# Tuning a nanobody against a lipoyl-binding domain

The starting design is a 121-residue nanobody (VHH) that sits against a lipoyl-binding domain-containing protein from Pseudomonadota, using both its CDRs and its framework. All structures and outcomes here come from computation, with nothing measured in the lab.

Target: MIYKLLVPGPIDDVEQVRVLEWHGEEGHAFAQGELVVELETHKALVEVRAGQAGILRSVISREGDWVDIGSPLGLLSDKADEPVPESLEELAEMALSFEVS

Starting nanobody: QVQLVESGGGLVQAGGSLRLSCAASGFTYPIRKLWWYRQAPGKEREWVAAIFLDEGLIWYADSVKGRFTISRDNAKNTVYLQMNSLKPEDTAVYYCNVEVKTPSGKKEDYWGQGTQVTVSA

This is the structural model for those sequences.
Amino acid sequence: MIYKLLVPGPIDDVEQVRVLEWHGEEGHAFAQGELVVELETHKALVEVRAGQAGILRSVISREGDWVDIGSPLGLLSDKADEPVPESLEELAEMALSFEVS
Amino acid sequence: QVQLVESGGGLVQAGGSLRLSCAASGFTYPIRKLWWYRQAPGKEREWVAAIFLDEGLIWYADSVKGRFTISRDNAKNTVYLQMNSLKPEDTAVYYCNVEVKTPSGKKEDYWGQGTQVTVSA
């Protein structure tokens, strides 16, 4: 299955975040609970962890990009060689947890 | 010599339309991903549309979804951004950015010089 990882929210008084660091390259297998990407606001760090296992297939929002809450960060999949569907409406959301510090 | 040239910007009234072009030349490696970014005065640069050429996937920022459409003409090595129902908030310099992957696996990205879009109330 192919999943889209979205910028988590809501975060109080935050409309956009900057992608600070991806903790894996395309092809990296993330375990449940593993840190996937760090985001920053103008005043806080946001750590995004995998809520399910997944393989990073493609980075959509790159390090340094400012993106809205709910914007796509990347694509993940259950298997490394899964075909990506032709329609984005068929993509499930990646389960995640996040902490604002 | 690698070049990205944006064109099609201009002054338009709210509710109007523009079509931007990003013409790519001189690339020795396949372009894998292309983003349209914009930067308004006093704001950070943000992507608004992306096309992943190998997969044929297209992404839009929520602020432009339903109004902007990205498309390509492979014969002309050109990507377009059709912008409809323009709002004053869409006023910005618009840039295309492409990512290539070298044979050594290094990712490189290239920016165009930008084209100004101004939407008057």

Numbering is sequential along each chain and follows no antibody scheme. Residues belong to the nanobody unless labelled as the target's.

In CDR1, K33 forms a salt bridge with target E26, while W35 lies against target R62 and hydrogen-bonds to the backbone of target I60. Y37 and N97 also hydrogen-bond to that arginine. Framework W47 and CDR2 residues F52, L57 and W59 cover a hydrophobic stretch including target I60, P72, L75 and L88. Each variant is compared with the parent sequence, meaning the best design so far.

## The surface around target I60 and R62

F52N+E99Y is predicted to impair binding severely. F52 rested on target I60, and E99 in CDR3 grazed target R62. The variant has no reliable placement, so neither new contacts nor blame can be assigned.

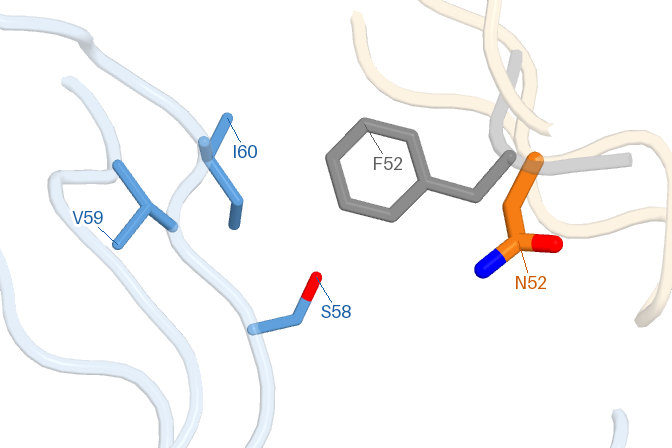
F52N overlaid on the parent pose near target S58, V59 and I60, with the old side chain gray, the new one orange and target residues blue. These views use one predicted model apiece and draw its polar contacts as dashes; the text goes by what most predictions agree on, which may be fewer bonds.

With W35R+L57P, predicted binding is weaker. R35 hydrogen-bonds to the backbone of target V59 and I60, but puts a positive charge beside target R62. Proline only skims the target, giving up leucine's packing against target V84 and L88. Either cost could outweigh a new salt bridge between D109 and target R62.

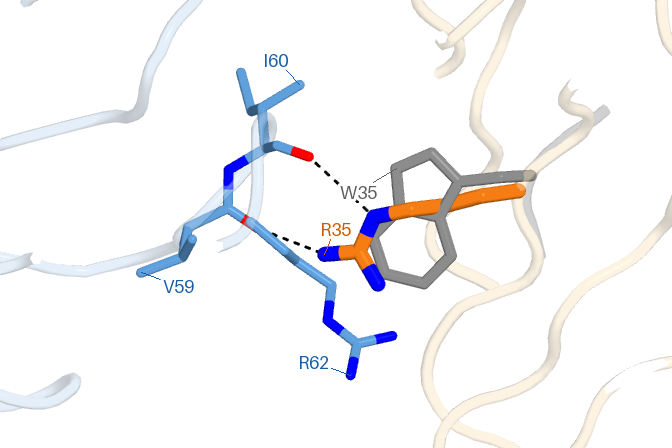
W35R beside target V59, I60 and R62.

## CDR2 and the loop around target V84

L57Y+I58F is expected to reduce affinity. Tyrosine keeps the contact with target V84 but loses target L88. F58 reaches target E86, where isoleucine had no lasting contact, though a ring against an acidic residue may be poor compensation.

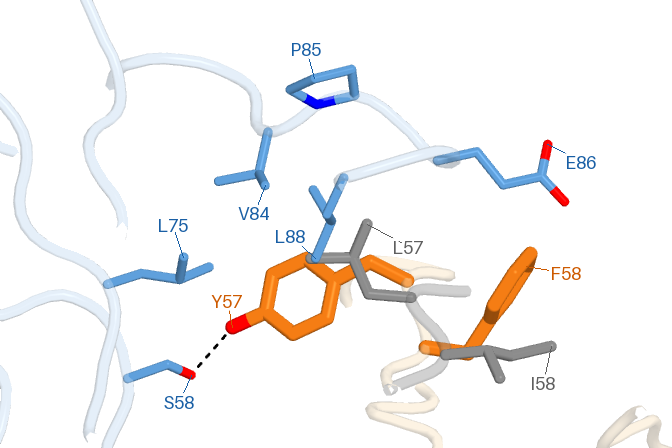
L57Y+I58F with target V84, E86 and L88.

E55L+V100I is predicted to improve binding, and both replacements enter the parent sequence. E55 had no stable contact, whereas L55 brushes target S58, L75 and V84. Removing a charge beside hydrophobic residues plausibly helps. Position 100 in CDR3 stays off the target, but its contribution cannot be separated.

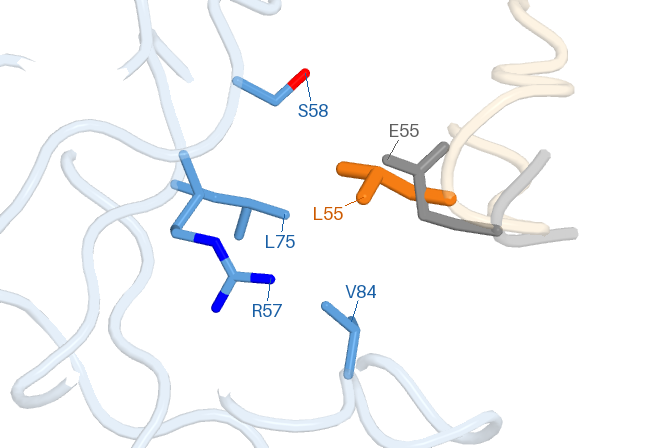
E55L near target R57, S58, L75 and V84.

## CDR1 and its neighbouring loops

For K33Y+W35Q, predicted binding is much weaker, and no dependable pose emerges. K33 had paired with target E26 and hydrogen-bonded to target S58 and V59. Tyrosine cannot supply that charge, and glutamine lacks the broad ring that W35 laid against target R62.

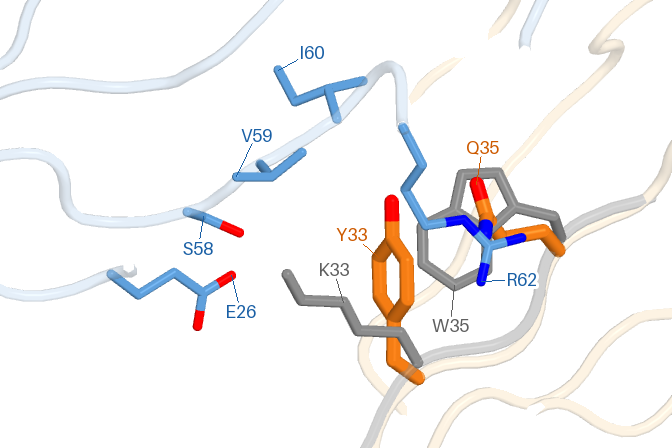
K33Y+W35Q overlaid on the parent pose, with target E26, V59, I60 and R62.

L57F+D109I is expected to reduce affinity sharply. Phenylalanine keeps leucine's partners and adds target L75, while position 109 in CDR3 grazes target R62 before and after. E44 loses a hydrogen bond to target W66, but the contacts hardly explain so large a drop.

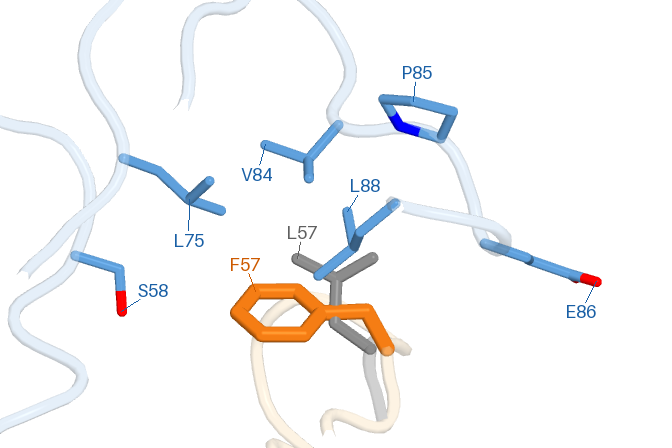
L57F among target L75, V84 and L88.

W35Q+D109K is also predicted to impair binding greatly. The pose becomes uncertain. Besides removing the tryptophan from target R62, the pair turns a nearby negative charge positive, which could repel that arginine.

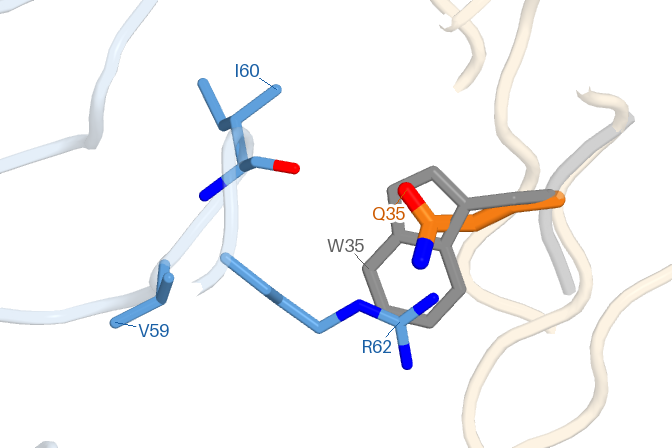
W35Q overlaid on the parent pose beside target V59, I60 and R62.

## Along CDR2

Predicted binding is stronger with L53F+G56N, and the pair is carried forward. Neither position holds a lasting target contact before or after. An effect on the shape of CDR2 is possible, but the contacts offer no explanation.

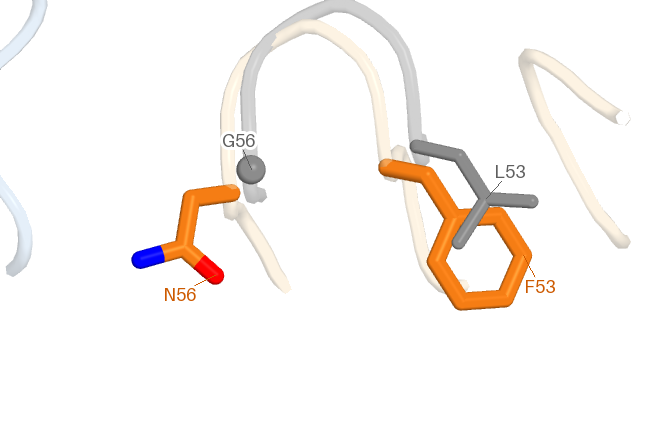
L53F+G56N, with no target residue close enough to draw.

W59N+E99I is expected to reduce affinity drastically, leaving no trustworthy pose. W59 spanned target I60, P72, L75 and L88, a patch that small, polar asparagine could scarcely cover. That loss is the likelier cause, although E99, then near the like-charged target E26, changes too.

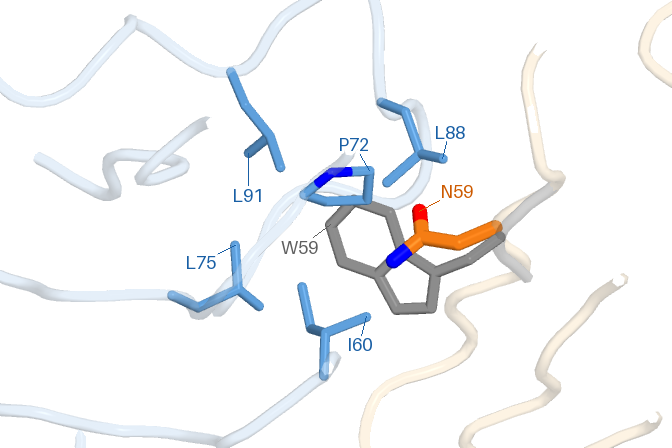
W59N overlaid on the parent pose, with target I60, P72, L75 and L88.

F52S+L55S leaves predicted binding about the same, so the parent stays. S52 gives up phenylalanine's packing against target S58, V59 and I60, while S55 settles against target V84. L57 gains target S87 and I58 forms a backbone hydrogen bond with target E86, perhaps offsetting the losses.

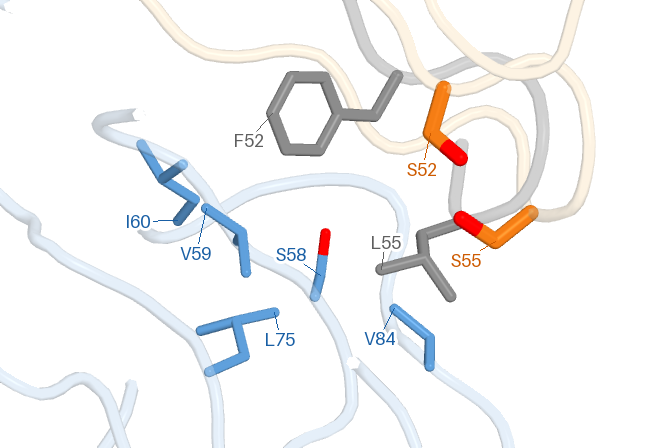
F52S+L55S with target S58, V59, I60 and V84.

F52M makes little difference to expected affinity and is not kept. Methionine retains only target I60 among the ring's partners, again suggesting that an aromatic residue is dispensable here.

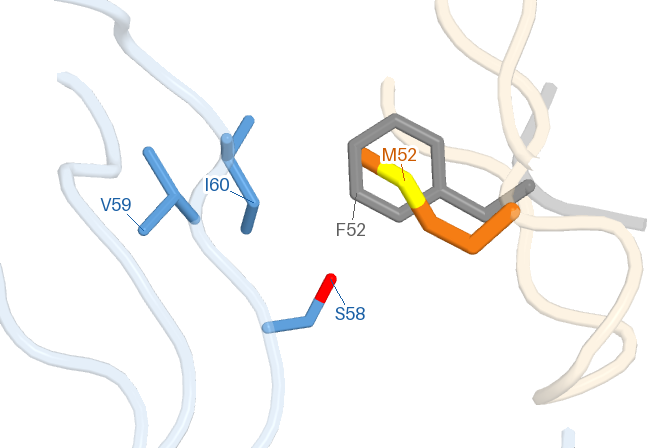
F52M facing target S58, V59 and I60.

With I58L, predicted binding is essentially unchanged, and isoleucine stays. Both isomers merely brush target L88, so their different branching probably matters little.

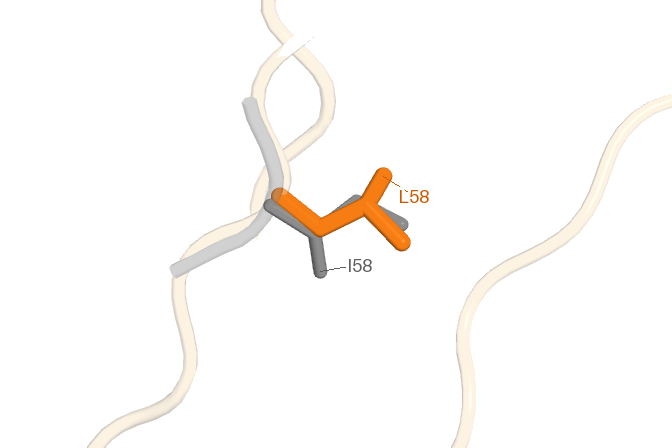
I58L, with no target residue within drawing range.

## Contacts around target E26 and S58

R32K is predicted to impair binding. In the current parent, this CDR1 arginine forms a salt bridge with target E26, whereas lysine makes no stable contact. The charge is conserved, so arginine's reach and forked hydrogen-bonding group probably matter.

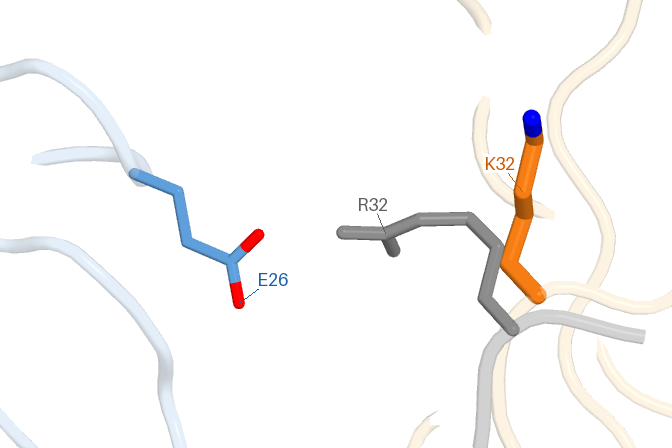
R32K and target E26.

For F52W+L57F, expected affinity falls steeply. W52 keeps target I60 and hydrogen-bonds to target S58, while F57 adds target L75 and E86 to leucine's partners. The contacts look favorable and do not explain the result, though two larger rings might crowd CDR2.

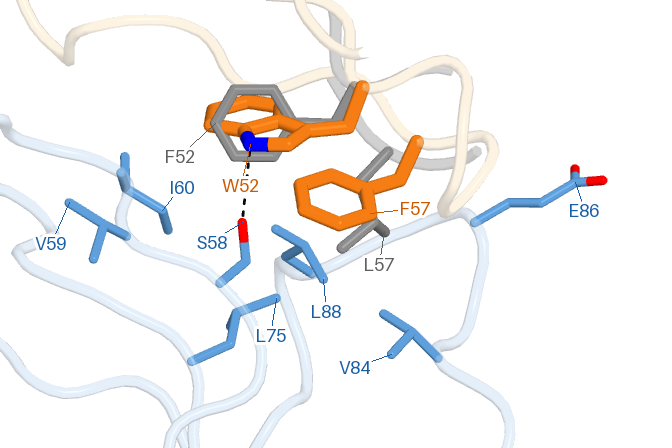
F52W+L57F with target S58, I60, L75, V84 and L88.

L55K makes predicted binding far weaker. Lysine trades leucine's light contact with target L75 for one with target R57, and K33 loses its hydrogen bond to target S58. A positive charge between an arginine and a hydrophobic patch is a plausible penalty.

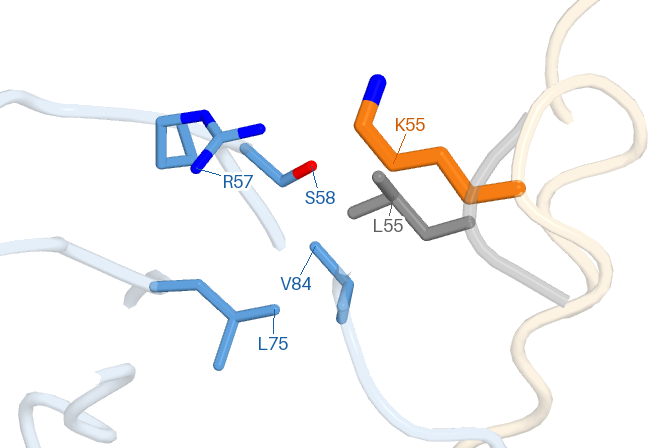
L55K near target R57, S58, L75 and V84.

## CDR1 and CDR2 across target S58 to R62

K33R+W35Y is predicted to impair binding heavily. Both new residues reproduce the old contacts, and E99 gains a salt bridge with target R62. However, F52 loses target V59 and L57 loses target V84, hinting that even conservative replacements here can disturb the fit of CDR2.

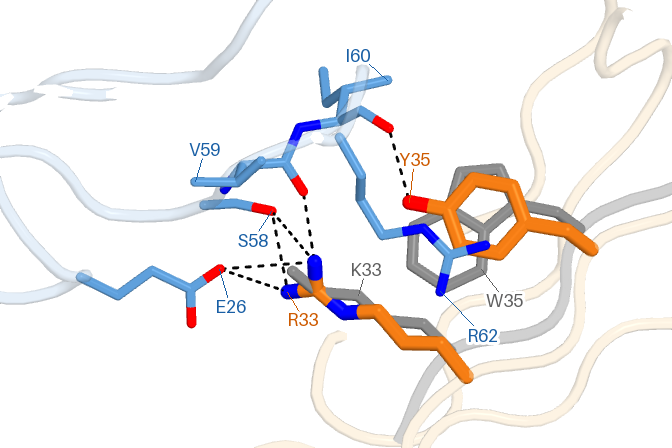
K33R+W35Y with target E26, S58, V59, I60 and R62.

W35D alone is expected to reduce affinity dramatically, and the complex cannot be placed reliably. Aspartate might seem a natural partner for target R62, but it cannot match tryptophan's large flat surface. This single replacement shows that the position matters in its own right.

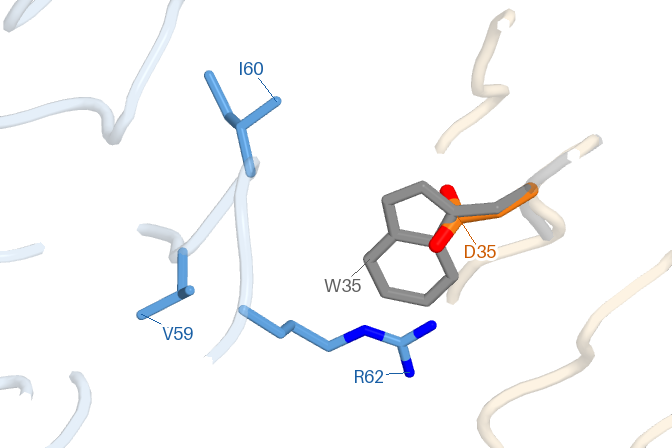
W35D overlaid on the parent pose near target V59, I60 and R62.

With W35E+F52L, predicted binding is much weaker. E35 holds no contact, L52 only skims target S58 and I60, and the nanobody shifts. R32 moves beside the like-charged target R62, and both R32 and K33 lose their salt bridges with target E26, consistent with W35 helping to set the pose.

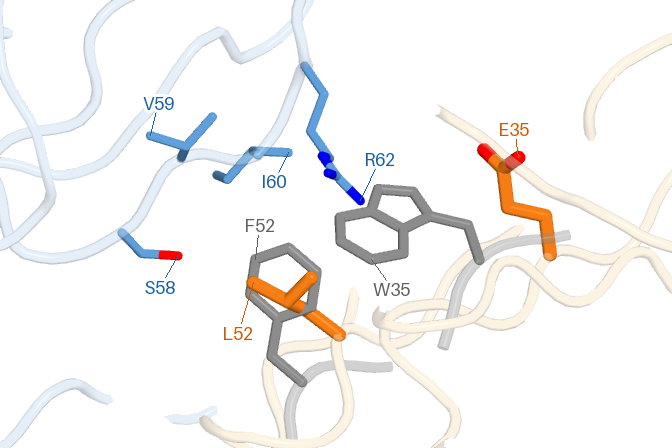
W35E+F52L with target S58, V59, I60 and R62.

F52N on its own is expected to enhance affinity and is kept. Asparagine exchanges the ring's packing for a hydrogen bond to target S58. W47, L55 and L57 gain contacts with target D65, R57 and S87, respectively, while K33, W35 and E46 each lose a hydrogen bond. Serine and methionine gave no gain, and hydrogen-bonding tryptophan fared badly alongside L57F, so compact size plus that bond may be what helps. The earlier outcome of F52N+E99Y casts suspicion on E99Y, although the parent has changed since.

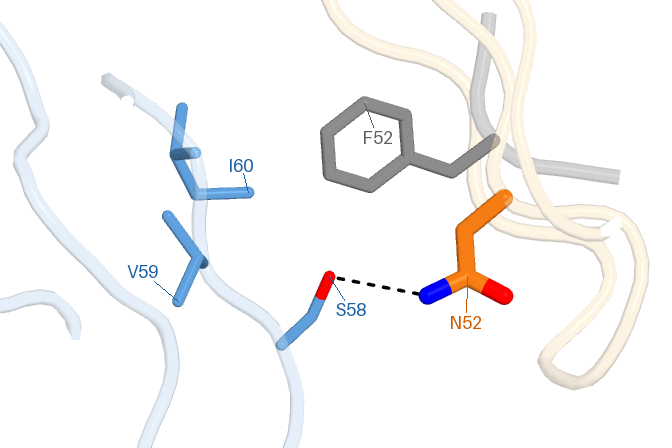
F52N facing target S58, V59 and I60.

## The complete interface

The best design carries F52N+L53F+E55L+G56N+V100I. Its predicted binding is far stronger than the starting design's, with a confidently modelled interface. N56 now hydrogen-bonds to target E86, and K65 and E99 form salt bridges with target E89 and R62, respectively.

Final nanobody: QVQLVESGGGLVQAGGSLRLSCAASGFTYPIRKLWWYRQAPGKEREWVAAINFDLNLIWYADSVKGRFTISRDNAKNTVYLQMNSLKPEDTAVYYCNVEIKTPSGKKEDYWGQGTQVTVSA

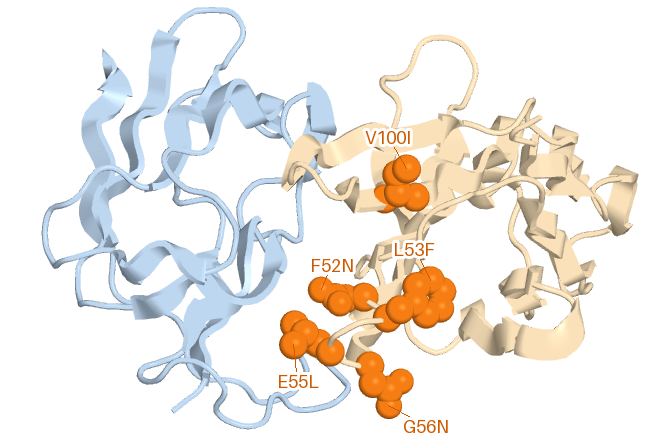
The final complex, with the target pale blue, the nanobody pale orange and side chains that differ from the start as orange spheres.

## What this target wants

The predictions favor tryptophan at 35 against target R62, with Y37, N97 and E99 as polar partners for that arginine. They favor keeping K33 and R32 on the side facing target E26, although R32's salt bridge is absent from the final model. W47 and W59 supply aromatic cover around target I60, though W47 is untested and W59 is changed only in a pair.

In CDR2, the predictions favor compact, polar asparagine at 52, an uncharged residue at 55 and leucine at 57, with F53 and N56 retained together. They argue against acidic or smaller side chains at 35, lysine at 32 or 55 and, on the evidence of paired replacements only, rings or proline at 57. Extra contacts alone are a poor guide to predicted affinity.